The target is a putative adenylate cyclase from Actinomycetes.

Target sequence: MSTFTGGSARNPHTGTIYRHTVSIVDTDHDDADTRALAEAIESILLGGDRTLSPNDLAERTGIDADYSRRLWRSMGFPITDDDAITLTDNDLAAMKRVKHALDLGVVSPATMTALARQTGQVFSQLAESEGNELFRVALSAVNDDPDGKDALVRLLADDLVPLIESMHSYVWRRQLAAYVARTVARYERSGTADVDVTVGFADISGYTSLSRHATESDLAGLLELFESVATDAVGAHDGRVVKLIGDAVLFTTAEPTAGVAIAAELLALWPADRPPVRAGLATGTVLRRVGDVFGPTVNIASRLTSLSRPNEVRVDEKTAAALVDRHRLVEQDPQDVRGYDGLRSWTLMSGP

Starting minibinder sequence: GDDENDLEQFRRFRKKYEGFDEALEEMFDVMDEADDMSPEERRREIIRIFRKYGIMPEDQPEVYEFALGQYEDYMERRGEFRRRR

This is the structural model for those sequences.
């Protein structure tokens, strides 16, 4: 029986873990026990009871109500009723910290919203993965043991939630340190942060057609493999994964040679009995926003990927110019695409 | 002009308008937050945002077309990633 997939887990009035058990007829309704367990878990995760409405939060923080709604929506928690008791003291404390940062001018309202959106998206993905694993632990703990539910609550509160939080904090700090190192290296190399980077895209050819008739399990396995291979290839050549969603990866490198090495390694490691991968690369300046990259260079890389045949790596003119001494390149017929009359590209030929 | 590609236009506009990068970045943020915009809403938002940086896209059709093209390319990529989830 799945205790975490049911619809009754959402309750706007969840409190601190209760110290006493409500005396009820213990044979009639497993639904009551399931609801009590869900409420205990929620209270642990949120760190307290829901006692505040969105209107209460706006009043106590002084944050503009429309902006507050936008911020909550950006994190993934849209407000549907300004008077409903849905928020906790921890939510109030977090919003007070947001208000303080805005008042100091440390971050603009637009930047705060963009960061909230990115953070919400990343943690939603993590919560899904971690929730699936916690669900498996919960099933193992709540077999026929009458103490299993209490043991689960204690395990979550005392061990698992703190462990997960500490690992998130650790990994975040590690990633931020890596960002600082990359940024310093860019500045030292050129004397300015506004330098060219190589942008790469890669995807699984024909994925859309495959996804219509493959089983959900087969697609999940394929995508897990792609994520693993892409992440490994990017990391092996000092690249940064900008986005990895489904069958596609967007990455950057400081140098064109590293970008090509990533694409070549991804294709080489990809199993021949899977739908083939293709890639496109371009080199130039990019706009950077909240961990993402934008602008014409990114658009060129994306378009070259779309023009690539299965197992093809296409590069733009600037990338090709950097590779000519050490790689074999074949110029393709120019193609008209949005923003470019006769976009030139080169195919990377297999080589050592 | 039709002879100038997007990358050449980007470089030229960045030199010509001090806040050009910031205008584009704000355009992406504001328009990314909005669910479906009509073409008229899109035009109004691009003009509103660029005006904050002293750039009048309604009087500079090539700036407007460049900004719109960058937004449309971004939305196409965003749509592809969302479909792949």
């Amino acid at each position: 029986m799945s205790t975490f997939t049911g619809g009754s887990a959402r309750n706007p009035h969840t409190g601190t873990i209760y110290r006493h058990t409500v005396s009820i007829v213990d044979t009639d309704h497993d639904d009551a026990d399931t609801r009590a367990l869900a409420e205990a878990i929620e209270s642990i995760l949120l760190g307290g009871d829901r006692t505040l409405s969105p209107n209460d939060l706006a009043e106590r923080t002084g944050i503009d109500a429309d902006y507050s709604r936008r911020l909550w929506r950006s994190m993934g928690f849209p407000i549907t009723d300004d008077d409903a008791i849905t928020l906790t003291d921890n939510d109030l404390a977090a919003m007070k910290r947001v208000k303080h940062a805005l008042d100091l001018g440390v971050v603009s309202p637009a930047t705060m919203t963009a960061l909230a959106r990115q953070t919400g998206q990343v943690f939603s993905q993590l919560a899904e993965s971690e929730g699936n694993e916690l669900f498996r632990v919960a099933l193992s703990a709540v077999n026929d043991d009458p103490d299993g539910k209490d043991a689960l609550v204690r395990l979550l509160a005392d061990d698992l939630v703190p462990l997960i939080e500490s690992m998130h904090s650790y990994v975040w700090r590690r990633q931020l340190a890596a960002y600082v190192a990359r940024t310093v290296a860019r500045y030292e190399r050129s004397g300015t942060a506004d330098v060219d980077v190589t942008v790469g895209f890669a995807d699984i050819s024909g994925y859309t057609s495959l996804s219509r008739h493959a089983t959900e399990s087969d697609l999940a396995g394929l995508l897990e493999l792609f994520e693993s291979v892409a992440t490994d290839a990017v990391g092996a050549h000092d690249g940064r994964v900008v986005k990895l969603i489904g069958d596609a990866v967007l990455f950057t490198t400081a140098e064109p040679t590293a970008g090509v090495a990533i694409a070549a390694e991804l294709l080489a490691l990809w199993p021949a009995d899977r739908p083939p991968v293709r890639a496109g690369l371009a080199t130039g300046t990019v706009l950077r926003r909240v961990g993402d990259v934008f602008g014409p260079t990114v658009n060129i890389a994306s378009r070259l990927t779309s023009l690539s045949r299965p197992n093809e790596v296409r590069v733009d003119e600037k990338t090709a110019a950097a590779l000519v001494d050490r790689h074999r390149l074949v110029e393709q017929d120019p193609q008209d695409v949005r923003g470019y009359d006769g976009l030139r590209s080169w195919t990377l030929m297999s080589g050592p | 002009g039709d002879d100038e590609n997007d990358l050449e236009q980007f470089r030229r506009f960045r030199k010509k308008y001090e806040g050009f990068d910031e205008a584009l970045e704000e355009m992406f943020d504001v328009m990314d937050e909005a669910d479906d915009m009509s073409p008229e809403e899109r035009r109004r938002e691009i003009i509103r945002i660029f005006r904050k940086y002293g750039i009048m896209p309604e009087d500079q059709p090539e700036v407007y077309e460049f900004a719109l093209g960058q937004y449309e390319d971004y939305m196409e990529r965003r749509g592809e990633f969302r479909r792949r989830r």

All structures and effects on binding described here are computed, and none has been measured in an experiment.

We begin with two substitutions in the binder, D to N at position 6 and D to T at position 73. Predicted affinity falls. In helix 1, N6 keeps the backbone hydrogen bond to target G339 but loses contact with P296. In helix 4, D73 hydrogen-bonds to target N299 and forms salt bridges with R303 and R338, whereas neutral threonine only rests against N299. Either loss could contribute, and the starting design remains the current lead.

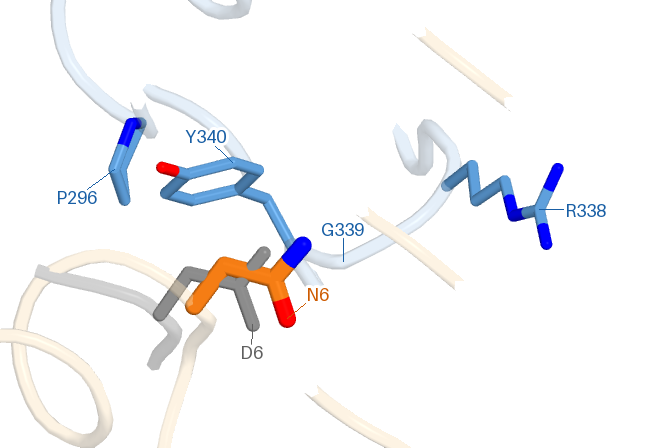
D to N at position 6, with the old side chain gray, the new one orange, and target P296, R338, G339 and Y340 blue. Throughout, dashed lines are the polar contacts of just the one model drawn; the text follows the consensus of the predictions, so the two can differ.

Next come D to E at position 6, R to P at position 11, R to W at position 14 and E to D at position 72. The modelled interface deteriorates. E6 loses target G339 and Y340, W14 touches target D194 without arginine's salt bridge, and the shorter D72 no longer pairs with target R338. Proline may also strain helix 1. We keep none of these.

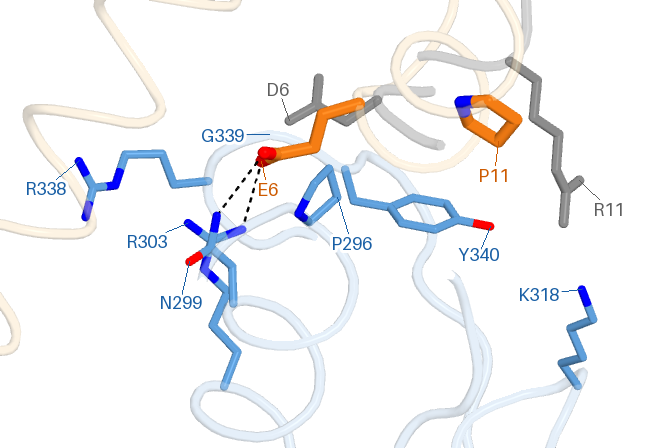
D to E at position 6 and R to P at position 11, with target P296, K318, G339 and Y340.

With D to V at position 6 and D to Y at position 73, predicted binding is weaker than in the current lead. V6 sits against target P296 and Y340 but lacks the backbone bond to G339. Y73 lies along target N299 and S302, giving up aspartate's hydrogen bond and salt bridges. Added packing seems not to repay the lost polar contacts, and the pair is dropped.

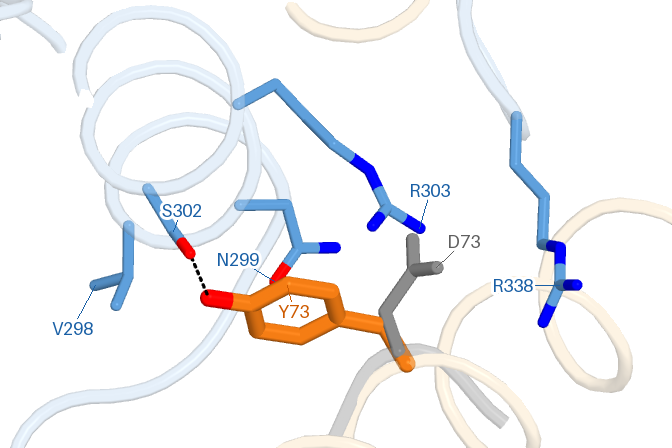
D to Y at position 73, beside target N299, S302, R303 and R338.

Now consider L to E at position 7, F to N at position 10, D to Y at position 21 and D to Q at position 73. Predicted affinity falls sharply. In the current lead, L7 and F10 cover target P296, while F10 and D21 meet target L287. Polar replacements at 7 and 10 plausibly weaken that hydrophobic patch, but the binder cannot be placed reliably, so its new contacts are unknown. It is set aside.

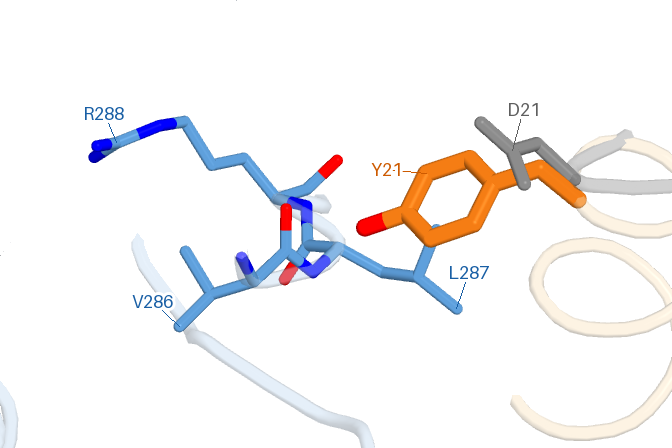
D to Y at position 21, laid onto the earlier design's pose near target V286, L287 and R288.

Another design combines R to Y at position 14, F to W at position 28, Y to I at position 74 and R to W at position 77. Predicted binding is far weaker, and the current lead stands. Beforehand, R14 pairs with target D194, F28 and more faintly Y74 touch target F294, and R77 lies across target F201, V298 and S302. No trustworthy arrangement emerges afterward, so the contacts cannot identify a cause.

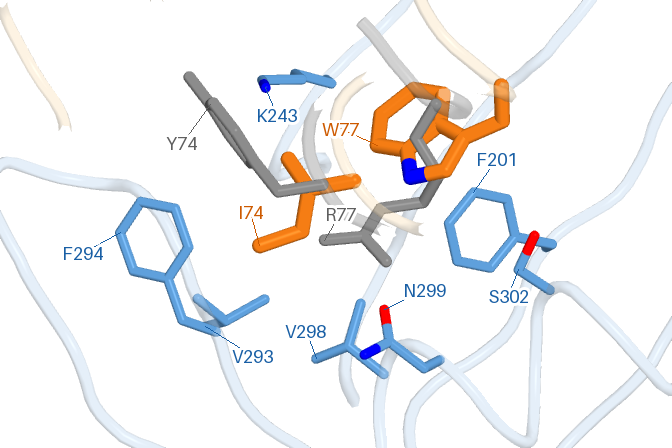
R to W at position 77 and Y to I at position 74, with target F201, F294, V298 and S302.

We turn to Y to L at position 64, R to Y at position 77, E to R at position 80 and F to W at position 81. Predicted affinity rises. All four lie in helix 4. F81 already touches target F201, K243, I245 and A248, and the larger tryptophan extends to L244, V249 and L250, a sensible match for these largely hydrophobic strands. Y77 preserves the packing against target F201, V298 and S302, though not the hydrogen bond to N299. R80 just brushes target D203, S302 and S306, where glutamate makes no lasting contact, and position 64 stays off the interface. No substitution can take sole credit, and all four carry forward as the current lead.

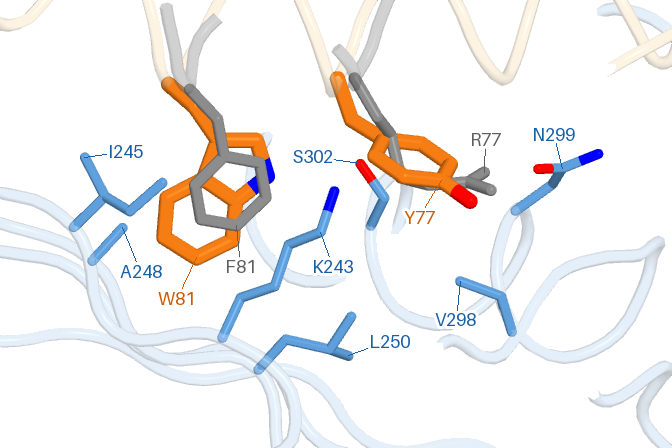
F to W at position 81 and R to Y at position 77, with target K243, I245, A248, L250, V298 and S302.

On that background come D to L at position 21 and R to K at position 84. The modelled interface deteriorates. In helix 2, L21 touches target L287 just as aspartate does. In the binder's tail, R84 rests on target Y207 and pairs with D247, while lysine holds neither despite its matching charge. Binder F66 also loses target P296. These losses may explain the result, and neither substitution stays.

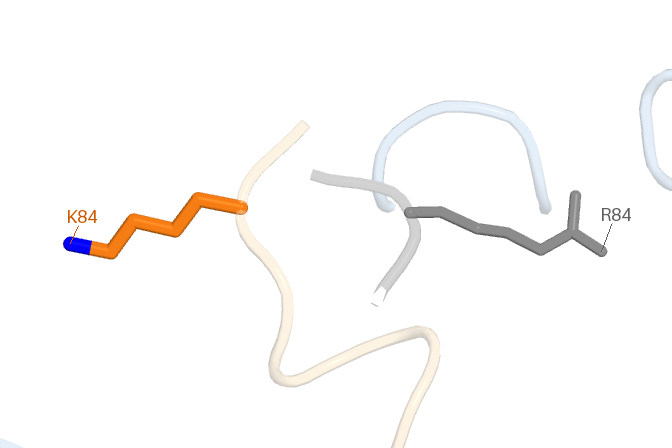
R to K at position 84, with the old binder laid onto the new pose and no target residue close enough to draw.

Take D to T at position 73 with R to P at position 80. Predicted binding is weaker. T73 hydrogen-bonds to target R303 but forms no salt bridges, and P80 loses arginine's glancing contacts. The binder shifts, and its W81 leaves target F201. Proline may distort helix 4, although its effect is not isolated. The current lead is unchanged.

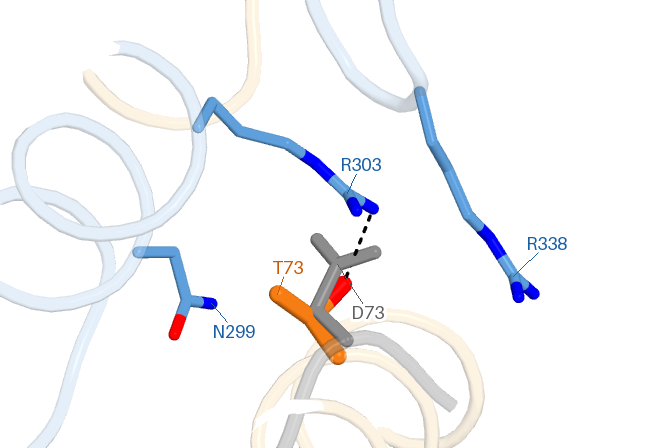
D to T at position 73, facing target N299, R303 and R338.

The next design has L to Q at position 7 and F to Y at position 28. The modelled interface improves. L7 holds target Y340 through a backbone hydrogen bond. Q7 keeps that, leans on target I300 and adds hydrogen bonds to T297 and the backbone of T283, which a leucine side chain cannot make. In helix 2, Y28 retains target F294 and also reaches L287. Elsewhere, binder F10 gains target V286, and binder R11 pairs with target D196. Both substitutions join the current lead.

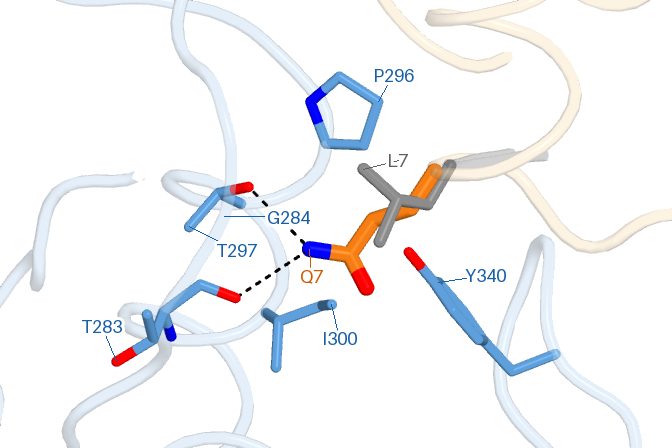
L to Q at position 7, among target T283, P296, T297, I300 and Y340.

From there we have Q to D at position 7 and Y to F at position 28. Predicted affinity falls steeply. D7 keeps only the backbone bond to target Y340, and F28 lets go of target L287. Aspartate is shorter than glutamine and has no side-chain hydrogen-bond donor, which probably makes it a poor partner for target T283 and T297. We stay with Q7 and Y28.

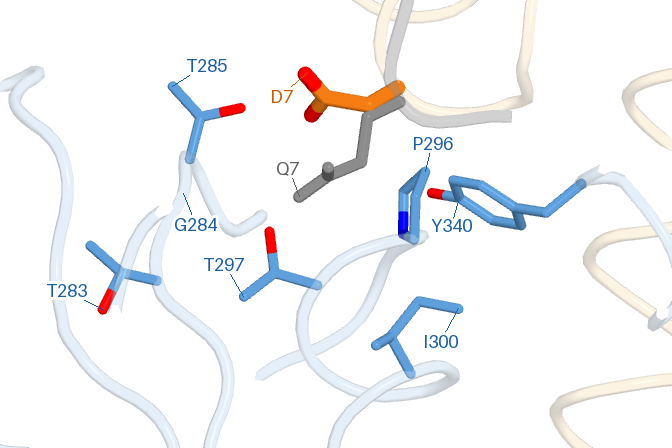
Q to D at position 7, with target T283, T297, I300 and Y340.

What about E to L at position 25, E to N at position 45, Y to R at position 77 and W to F at position 81? Predicted binding is about the same. In helix 2, L25 trades a salt bridge with target R289 for contact with F294, while position 45, in helix 3, stays clear of the target. F81 loses target V249 and L250, and R77 adds target V298. Gains may offset losses, so Y77 and W81 do not appear indispensable. The current lead holds.

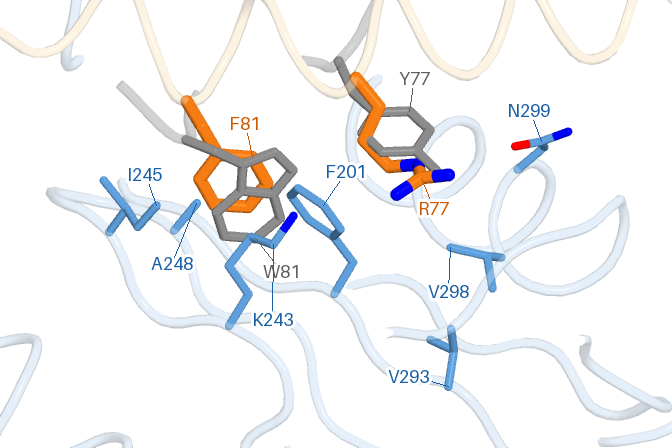
W to F at position 81 and Y to R at position 77, with target F201, K243, I245, A248 and V298.

Now come D to N at position 21, Y to F at position 28, D to E at position 73 and R to D at position 80. Predicted affinity hardly moves. N21 still meets target L287, F28 covers target L287, R289 and F294, and E73 preserves the salt bridges to target R303 and R338. D80 loses arginine's bonds to target D203 and S306, but also removes a positive charge near R278. Nothing is adopted, though the tolerance of F28 suggests that position 7 matters more in the designs that change both 7 and 28.

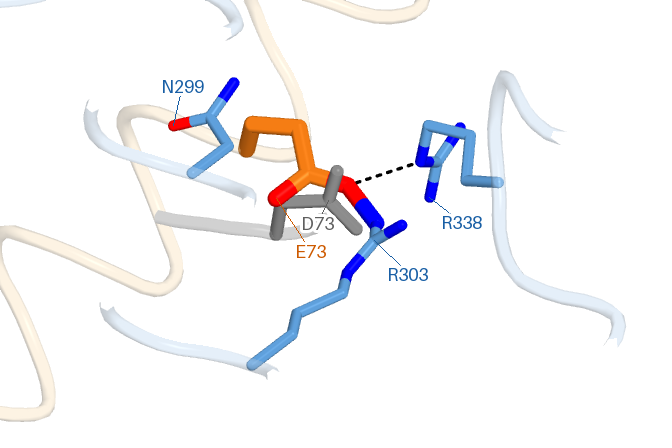
D to E at position 73, alongside target N299, R303 and R338.

With E to K at position 25, E to R at position 33, D to S at position 73 and R to I at position 80, the modelled interface is about as good as before. Yet these positions lose their salt bridges to target R289, R117, R303, R338 and D203, and binder R33 now sits near the like-charged target R117. The contacts do not explain this tolerance, which cautions us against calling an acid at 73 essential. We keep the current lead.

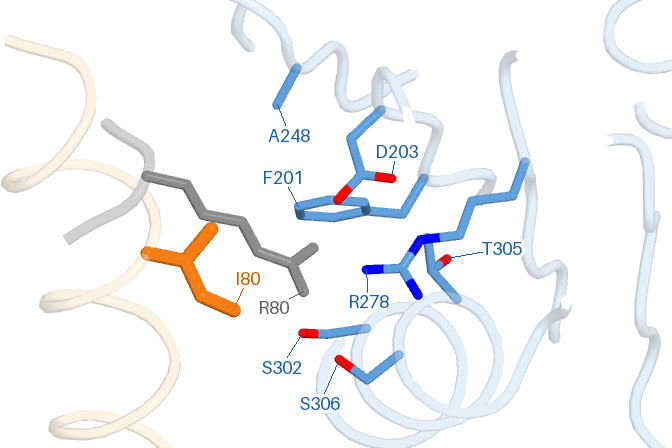
R to I at position 80, near target F201, D203, R278, S302 and S306.

Another design carries F to S at position 10, R to K at position 14, E to Y at position 33 and R to S at position 84. Predicted binding is weaker. The small S10 keeps target P296 but loses V286, and binder R11 parts from target D196. K14 still pairs with target D194, while Y33 touches target R117 without a salt bridge. S84 grazes the target around D247, where R84 has no stable contact in the current lead. Losing the F10 ring is one plausible cause, and the set is discarded.

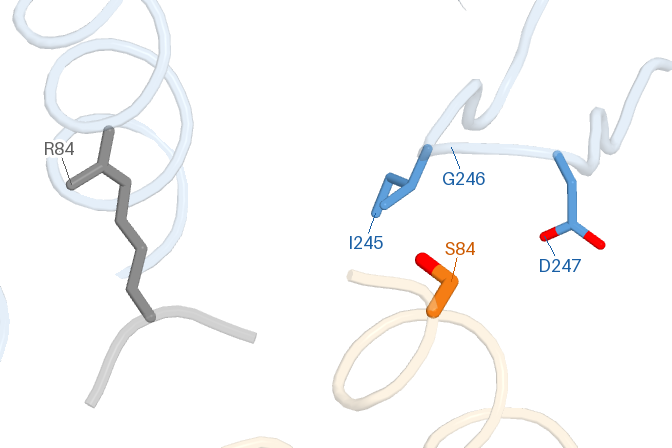
R to S at position 84, with the old binder laid onto the new pose beside target I245, G246 and D247.

For N to Y at position 5 with E to Q at position 72, predicted affinity falls. In the binder's opening loop, Y5 keeps target Y340 and adds a hydrogen bond to the backbone of G342. Q72 still lies against target R338 but has no charge to pair with it. That loss may outweigh the new bond, and neither substitution is retained.

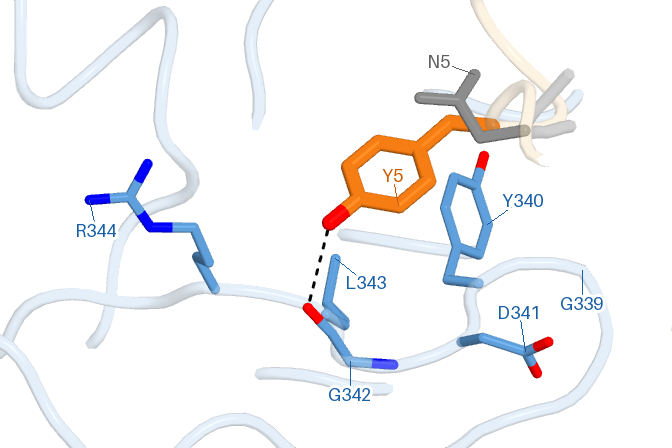
N to Y at position 5, next to target G339, Y340, D341 and G342.

Consider N to V at position 5 and R to Y at position 14. The modelled interface deteriorates severely. N5 rests on target Y340 and R14 pairs with target D194, but the altered binder has no dependable placement to compare. Tyrosine cannot form that salt bridge, and every design that removes the positive charge at 14 fares worse, although always alongside other substitutions. The current lead stays.

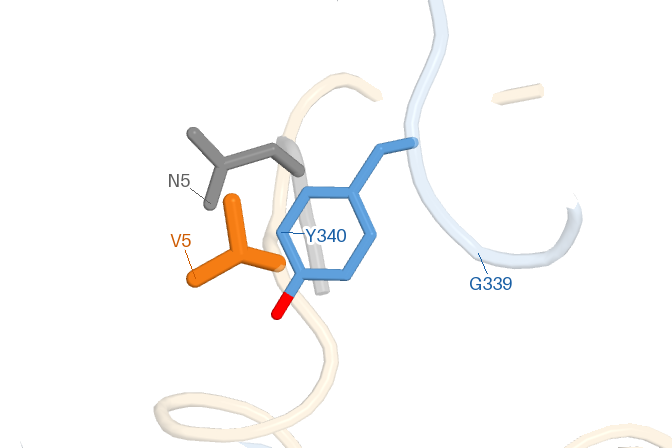
N to V at position 5, with target G339 and Y340.

We move to D to A at position 6, R to E at position 11, D to F at position 21 and D to T at position 73. Predicted binding is much weaker. A6 loses the backbone bond to target G339, and neighbouring Q7 loses its own to target Y340. E11 exchanges a salt bridge with target D196 for a hydrogen bond to T285. F21 still meets target L287, and T73 hydrogen-bonds to target R303 without aspartate's salt bridges. A loosened grip by helix 1 may contribute, and nothing carries forward.

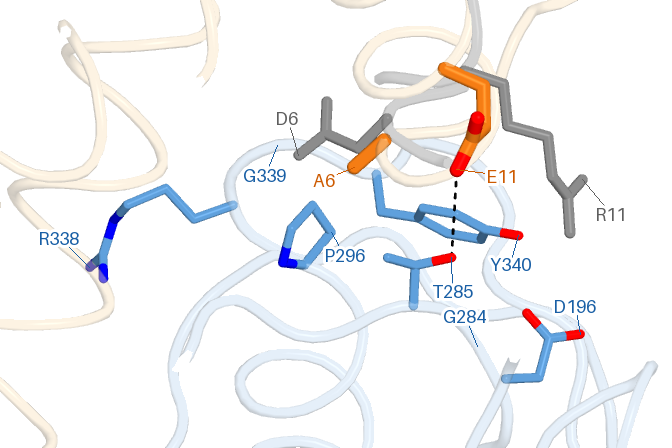
D to A at position 6 and R to E at position 11, with target D196, T285, P296, G339 and Y340.

The best design overall therefore carries L to Q at position 7, F to Y at position 28, Y to L at position 64, R to Y at position 77, E to R at position 80 and F to W at position 81. Its predicted binding is far stronger than at the start, and its interface is modelled with confidence.

Final sequence: GDDENDQEQFRRFRKKYEGFDEALEEMYDVMDEADDMSPEERRREIIRIFRKYGIMPEDQPEVLEFALGQYEDYMEYRGRWRRRR

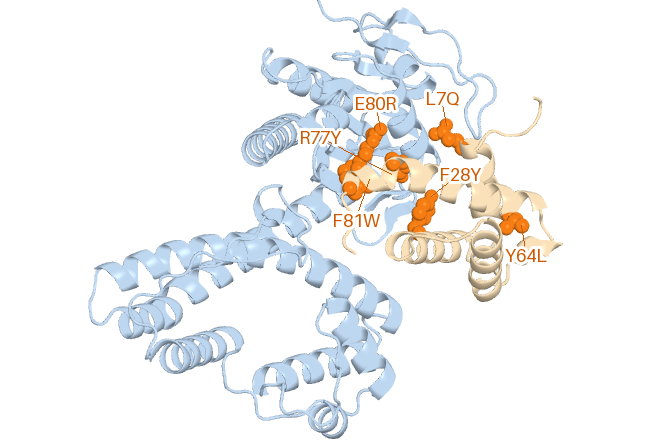
The whole final complex, with the target pale blue, the binder pale orange and the side chains that differ from the start as orange spheres.

So what does this target want from a binder? In helix 1, the predictions favor glutamine at 7 to hydrogen-bond with target T283 and T297, aspartate at 6 with its backbone bonded to target G339, and phenylalanine at 10 over target V286 and P296. Positive side chains at 11 and 14 complement target D196 and D194. In helix 2, tyrosine or phenylalanine at 28 covers target F294.

In helix 4, the predictions favor an aromatic side chain at 81 against target F201, I245 and A248, with tryptophan reaching further than phenylalanine, and tyrosine or arginine at 77. Glutamate at 72 and an acid at 73 suit the basic patch of target R303 and R338, although serine at 73 is tolerated in one combination. Position 80 accepts quite varied side chains.

The predictions argue against acids at 7, small polar residues at 10, uncharged aromatics at 14, prolines within the helices, and anything that loosens the backbone bonds to target G339 and Y340. Because every design changes several positions together, each of these preferences remains an inference.